Researcher: The target is a Knr4/Smi1-like domain-containing protein from Actinomycetes.

Target sequence: MTAELQRVVDELRAAMSGQSEWRMMNSLPAGARRDELGSALPASYREFLEVVNGATCGDVTVFGVPTVDGMQFHADPVPGAAVVLGRDEWFCCGVIADEPFFVNRATGEVWYFPDTGVQWWMSSSFERAADDFTSFFLRWVAGPEYVRLSATGRDDQWADLLSHVGRLEQGPAE

Starting minibinder: MRRRRRILYPQAVARKLPNGKYSVRFTAFVFDEDDDEFELVVKELEASSFEEIEEELEEFLEEALS

Backbone model:
Amino acid sequence: MTAELQRVVDELRAAMSGQSEWRMMNSLPAGARRDELGSALPASYREFLEVVNGATCGDVTVFGVPTVDGMQFHADPVPGAAVVLGRDEWFCCGVIADEPFFVNRATGEVWYFPDTGVQWWMSSSFERAADDFTSFFLRWVAGPEYVRLSATGRDDQWADLLSHVGRLEQGPAE
Amino acid sequence: MRRRRRILYPQAVARKLPNGKYSVRFTAFVFDEDDDEFELVVKELEASSFEEIEEELEEFLEEALS
Repeated sequence: MTAELQRVVDELRAAMSGQSEWRMMNSLPAGARRDELGSALPASYREFLEVVNGATCGDVTVFGVPTVDGMQFHADPVPGAAVVLGRDEWFCCGVIADEPFFVNRATGEVWYFPDTGVQWWMSSSFERAADDFTSFFLRWVAGPEYVRLSATGRDDQWADLLSHVGRLEQGPAE
Repeated sequence: MRRRRRILYPQAVARKLPNGKYSVRFTAFVFDEDDDEFELVVKELEASSFEEIEEELEEFLEEALS
């Protein structure tokens, strides 16, 4: 899994050099050193950060060190919210546009709010996307499920990059 | 008193339209060090070229810091 993650990230980094549009606002910075990573981070997210210290991939932002700890307010309970979160169970690893996604501290699973058109804290739909963070990145952020995360789906510069490298099918031809 | 703000995770998503223009959305997290608060800022626009997108992004980030 980690070897596949490294290979895919290296492939994406190389492809981004091919066009300025693909480099604009997409970022796969170098992995964090082990001495930069605290033991308090969920293990599967920590493993990802060793390869890529945060990322911007189209509509998806993955937080990195040192800023991720300041982003945990997303896990605070919101009065009246249909889904009750908490920092002791959920760790916010990033956003899809303005909607947070989380790693469950007990299971390592990645969960997100699939509903569009409502404020995320008012949504009753909170669903598992992946069994761990590496799978989430490979299949959802940098793979075929990206079209389910982004409102622009296959039509943005990141989706174009993914199609170019064969990680996303070309949309229907006209 | 000047506000102490930092931009975190600036992002643009650009979709090429059939007419050759771009539909663009910018986002950024702004951290206000004086208030110890995060704010997500968003701007949407249409642009005629990638060069225009880069110019508009710089303006967006300057506005977010002001």

Modeller: Every structure and effect here comes from computation, not experiment.

Researcher: Is complex formation favoured or disfavoured by R25I in the binder?

Modeller: Strongly disfavoured, by prediction. Arg25, on the binder's second strand, forms a salt bridge with the target's Asp59. Isoleucine cannot pair with that charge, which may be why the mutant has no reliable docked position. The starting design remains our template, the best so far.

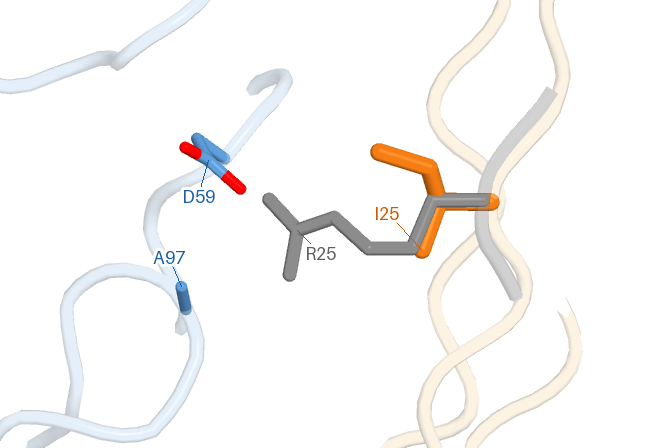
R25I laid onto the earlier design's pose near Asp59 and Ala97, with the old side chain gray, the new one orange and target residues blue. Dashes in these pictures mark polar contacts in a single prediction; the text goes by what most predictions agree on, which may be fewer bonds.

Researcher: Explain what Q11S does to binding.

Modeller: It enhances predicted binding and becomes the template. Gln11, on the first strand, lies against the target's Thr56 and Asp59 and hydrogen-bonds to the Gly58 backbone. Serine only grazes Thr56, Gly58 and Thr61. The contacts don't explain the gain, though glutamine may fit awkwardly here.

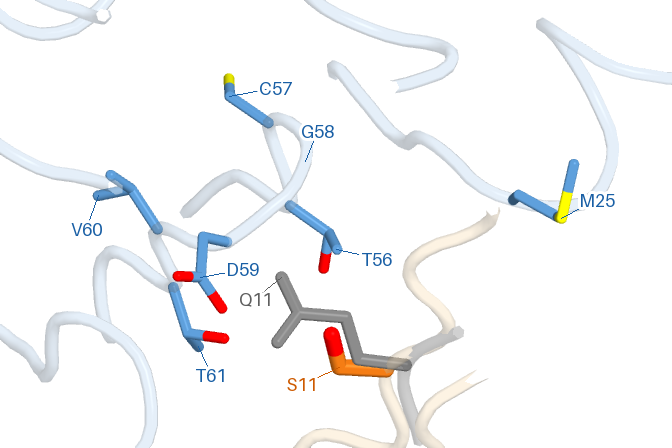
Q11S with the target's Thr56, Gly58, Asp59 and Thr61.

Researcher: Would I regret ordering T27S?

Modeller: Not really; predicted binding is about the same. Neither side chain at this second-strand position holds a contact with the target. Elsewhere, the binder's Pro10, Arg25 and Ile53 pick up the target's Met25, Ala97 and Met24 respectively, while its Ala14 leaves Met25, with little net effect. The template keeps threonine.

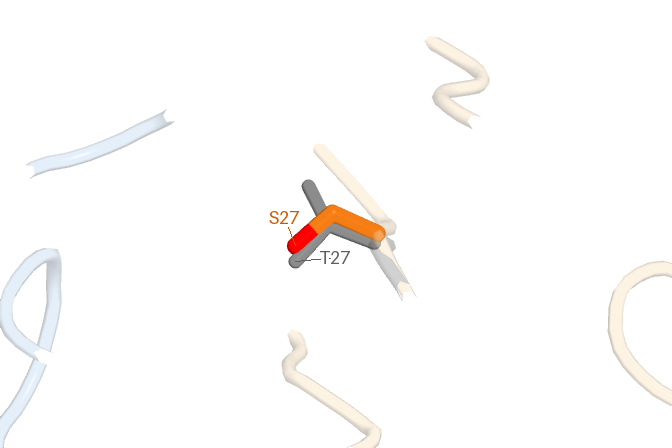
T27S, with no target residue close enough to draw.

Researcher: Does F50V favour or disfavour the complex?

Modeller: It is predicted to favour it, so valine carries forward. Phe50, on the binder's helix, rests against Glu21 and Met24 of a target helix. Valine keeps the Glu21 contact, and the binder's Ile53 now reaches Met24. Removing the bulky ring may let the helices settle together.

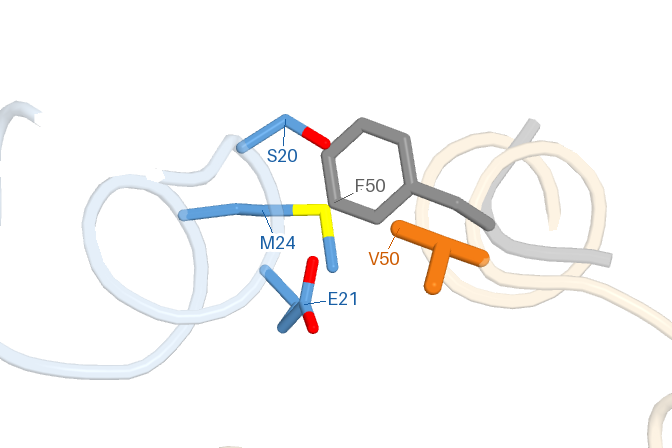
F50V beside the target's Ser20, Glu21 and Met24.

Researcher: What does Y22R do to binding?

Modeller: It leaves computed binding essentially unchanged. Tyr22, on the second strand, has no lasting target contact, whereas arginine forms a salt bridge with the target's Glu21. If that pair is exposed to water, it may earn little more than it costs in solvation. Tyrosine stays.

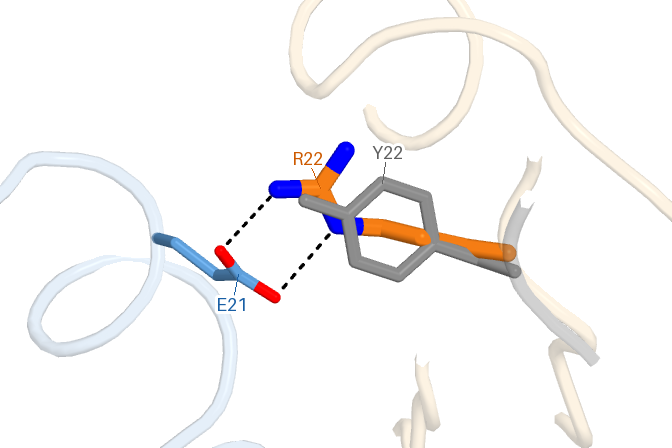
Y22R with the target's Glu21.

Researcher: Is E39S a swap I'd regret?

Modeller: Not really; the prediction hardly moves. Neither glutamate nor serine at this third-strand position engages the target, so the lost charge seems unimportant. The template stands.

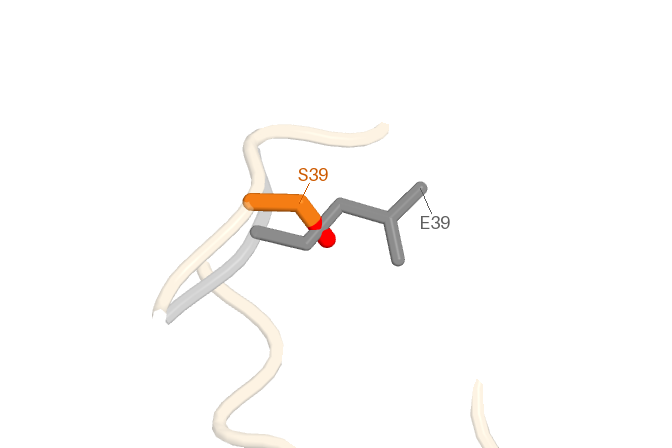
E39S, with no target residue near enough to show.

Researcher: Is complex formation favoured or disfavoured by V13I/F38Y?

Modeller: Neither, in the model. On the first strand, isoleucine meets the target's Gly58, Asp59 and Asp156, just as valine does. On the third, tyrosine lies against the target's Gly70, Met71 and Phe73, just as phenylalanine does. These conservative swaps preserve the packing, and neither is kept.

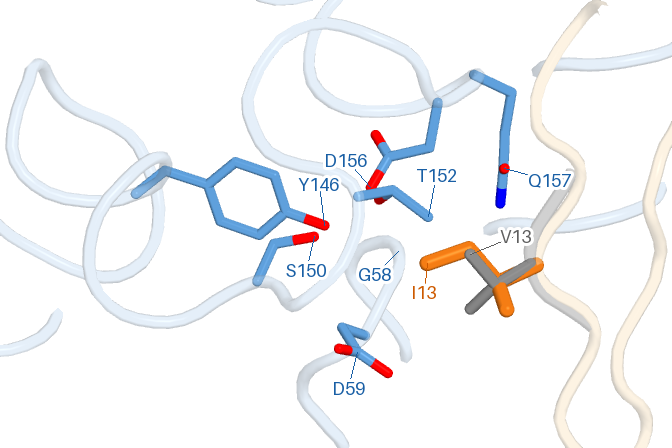
V13I amid target residues including Gly58, Asp59 and Asp156.

Researcher: Explain the effect of S11N.

Modeller: It sharply impairs predicted binding, so serine stays. Serine brushes the target's Thr56, Gly58 and Thr61, and asparagine brushes Thr56, Gly58 and Asp59. The larger change is at the binder's Tyr9, which gains the target's Val95 but loses its packing on Thr61 and its hydrogen bonds to Thr67 and the Gly64 backbone. Asparagine may unsettle the strand without supplying a firm contact of its own.

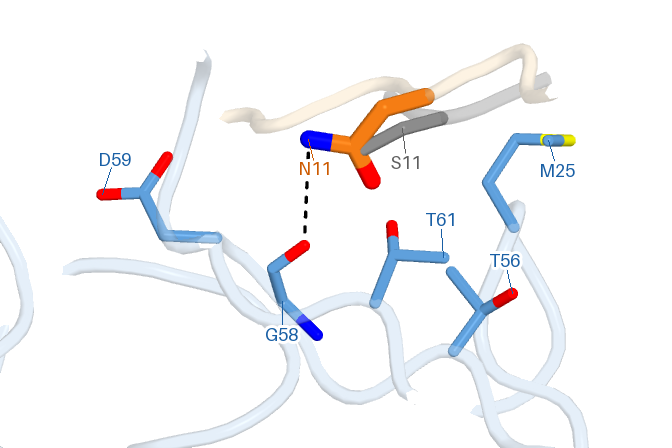
S11N near the target's Thr56, Gly58, Asp59 and Thr61.

Researcher: Would I regret ordering A12R/F38E?

Modeller: Probably; predicted binding gets much worse, and we keep the template. The binder's Ala12 nestles against the target's Met25 and hydrogen-bonds through its backbone to Gln157, while Phe38 covers Gly70, Met71 and Phe73. The mutant finds no convincing binding mode. Arginine could crowd the first site, and glutamate puts charge against a greasy patch, but either or both could be responsible.

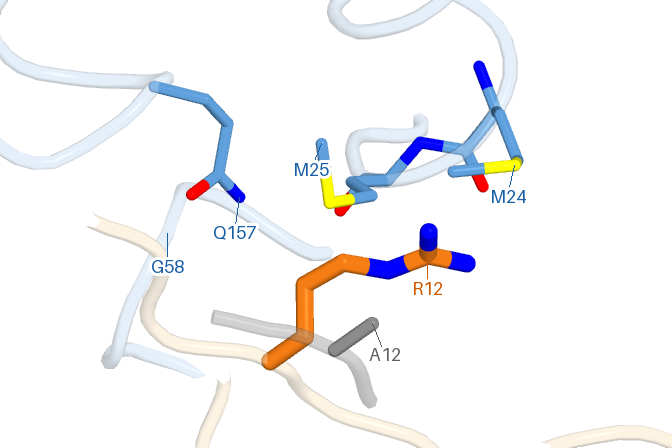
A12R laid onto the earlier design's pose, with the target's Met24, Met25, Gly58 and Gln157.

Researcher: Is the complex favoured or disfavoured by I53L?

Modeller: Heavily disfavoured, according to the prediction. Ile53, on the binder's helix, presses against the target's Met24, and with leucine the model cannot place the binder confidently. The two are equally large and similarly hydrophobic, so branching may matter, at the interface or within the binder's fold. Isoleucine stays.

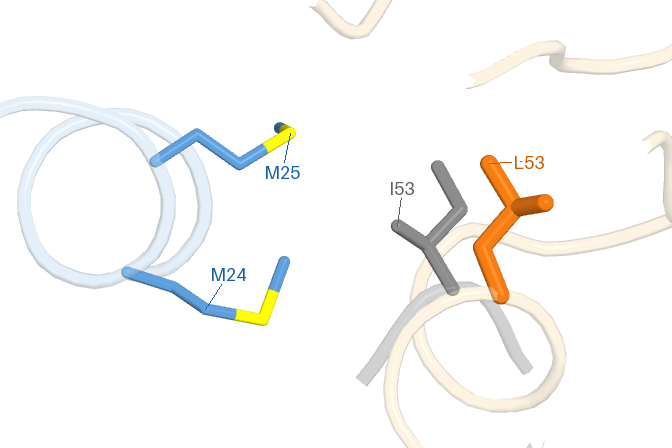
I53L laid onto the earlier design's pose, beside the target's Met24 and Met25.

Researcher: What does P10K/S11R do to binding?

Modeller: It enhances predicted binding, and both swaps enter the template. Lys10, like the proline, only skims the target's Thr56. Where serine makes glancing contacts, Arg11 packs against the target's Asp59 and Ala97, forms salt bridges with Asp59 and Asp98, and hydrogen-bonds to the Ala97 backbone.

The binder's Tyr9 trades its links to the target's Gly64 and Thr67 for packing on Val95 and a hydrogen bond to Asp98, and its Leu8 gains Met71. A long, positive side chain plausibly suits these acidic loops, but replacing proline could also help the strand, so neither swap gets sole credit.

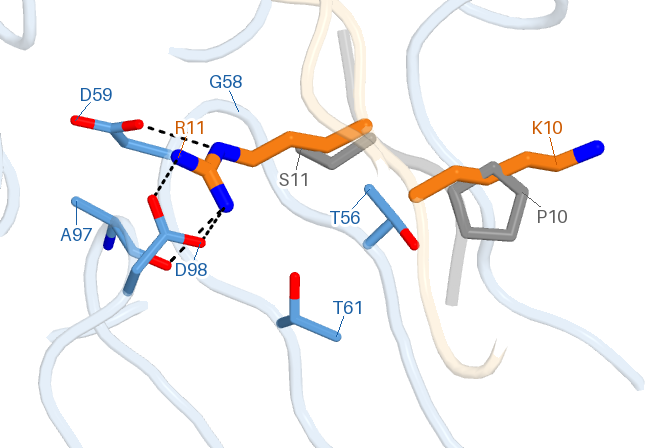
P10K/S11R with target residues including Thr56, Asp59, Ala97 and Asp98.

Researcher: Is R5K/Y22R something I'd regret ordering?

Modeller: Not really; expected binding is about level. Position 5, on the first strand, makes no persistent target contact as arginine or lysine. Arg22 again pairs with the target's Glu21, which tyrosine does not, and again no benefit shows. Neither swap is carried forward.

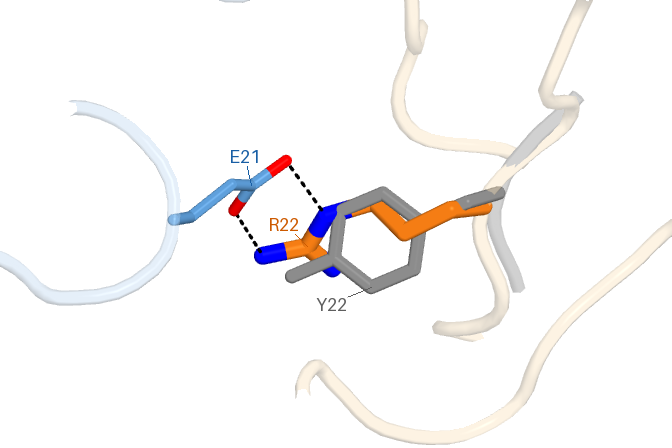
Y22R from this double mutant, with the target's Glu21.

Researcher: Does E33K favour or disfavour complex formation?

Modeller: Neither, as modelled. This binder loop position has no stable target contact with either charge, which probably explains why the reversal matters so little. Glutamate stays.

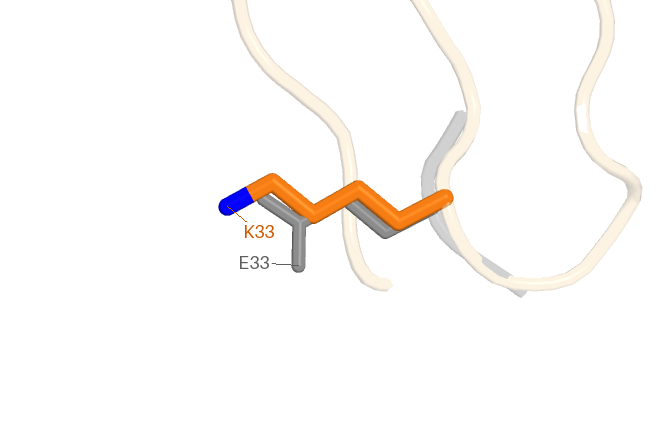
E33K, with no target residue within drawing range.

Researcher: Explain what Y9L does.

Modeller: It severely impairs predicted binding. Tyr9, on the first strand, spans the target's Thr61, Phe63, Met71 and Val95 and hydrogen-bonds to Asp98. Leucine retains only Thr61 and Phe63. The binder's Phe29 also loses the target's Phe73, and a new hydrogen bond from Arg11 to the target's Thr61 doesn't compensate. The site seems to need the ring's reach, and perhaps its hydroxyl, so we keep tyrosine.

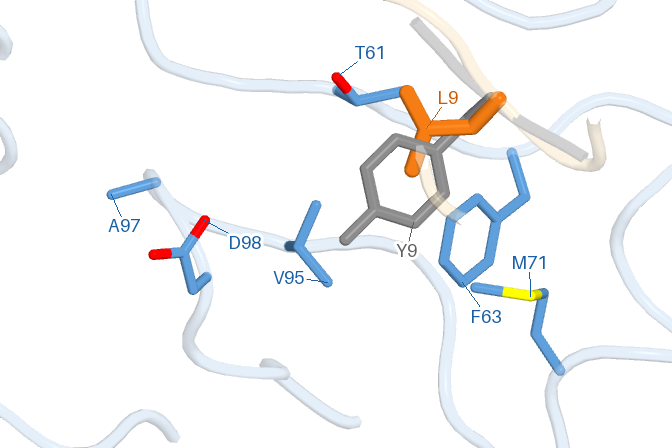
Y9L among the target's Thr61, Phe63, Met71, Val95, Ala97 and Asp98.

Researcher: Would I regret R2S?

Modeller: Not really; binding is predicted to stay much the same. In this loop near the binder's N-terminus, neither arginine nor serine settles on the target. The template is unchanged.

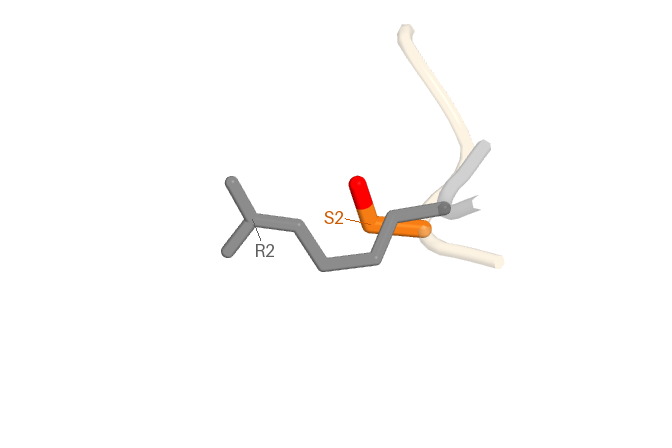
R2S, with no target residue close enough to appear.

Researcher: Is the complex favoured or disfavoured by V13T?

Modeller: Neither, by prediction. Threonine has nearly the shape of valine and keeps its contacts with the target's Gly58 and Asp59, though it loses Asp156. This first-strand site appears to accept a polar, beta-branched residue too. Valine remains.

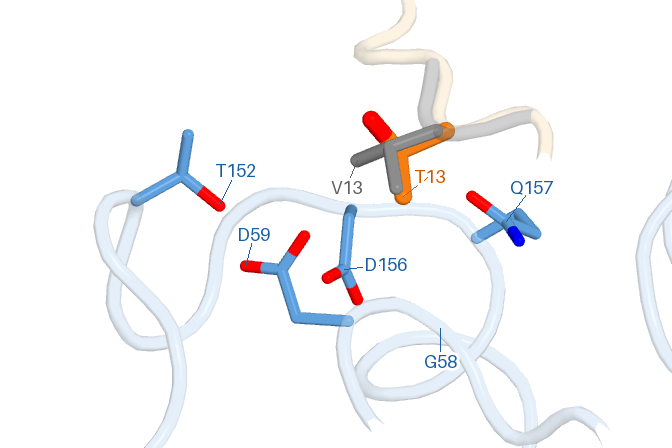
V13T near the target's Gly58, Asp59 and Asp156.

Researcher: What does V50T do to binding?

Modeller: It leaves modelled binding about where it is. In the current template, Val50 touches the target's Glu21 and Met24. Threonine keeps Glu21 and exchanges Met24 for a hydrogen bond to Ser20, apparently an even trade. We keep valine.

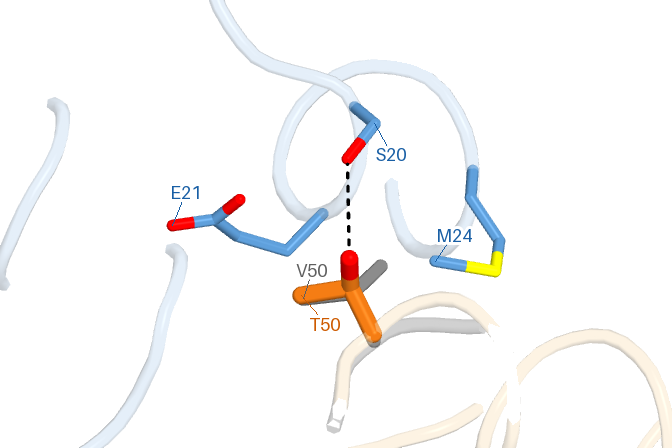
V50T beside the target's Ser20, Glu21 and Met24.

Researcher: Which design is best overall?

Modeller: The one carrying P10K/Q11R/F50V relative to the start. It is predicted to bind far better, and its modelled interface is confident.

Final sequence: MRRRRRILYKRAVARKLPNGKYSVRFTAFVFDEDDDEFELVVKELEASSVEEIEEELEEFLEEALS

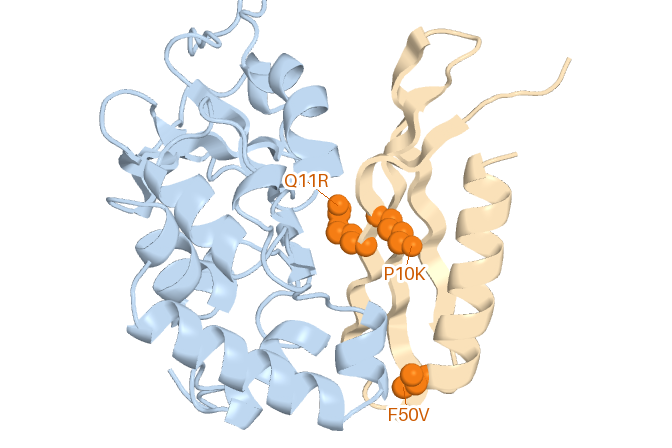
The final complex, with the target pale blue, the binder pale orange and the side chains that differ from the start as orange spheres.

Researcher: What does this target want from a binder?

Modeller: The predictions favour a first strand that combines aromatic packing with charge pairing. Tyr9 covers the target's Thr61, Phe63, Met71 and Val95, and Arg11, introduced alongside Lys10, reaches the target's Asp59 and Asp98. The binder's Ala12 and Ala14 sit against the target's Met25 and hydrogen-bond through their backbones to Gln157, while position 13 accepts valine, threonine or, in a double mutant, isoleucine.

The binder's Leu8, Phe29 and an aromatic at 38 cover the target's Met71 and Phe73 patch. On the binder's helix, the predictions favour compact valine or threonine at 50, next to the target's Glu21, and isoleucine at 53 against Met24.

They argue against Y9L, asparagine at 11, I53L and the A12R/F38E pair. R25I is also costly in the starting design, although Arg25 has no steady salt bridge in the final complex. Swaps at binder positions without target contacts, or an added salt bridge from position 22, bring no predicted gain.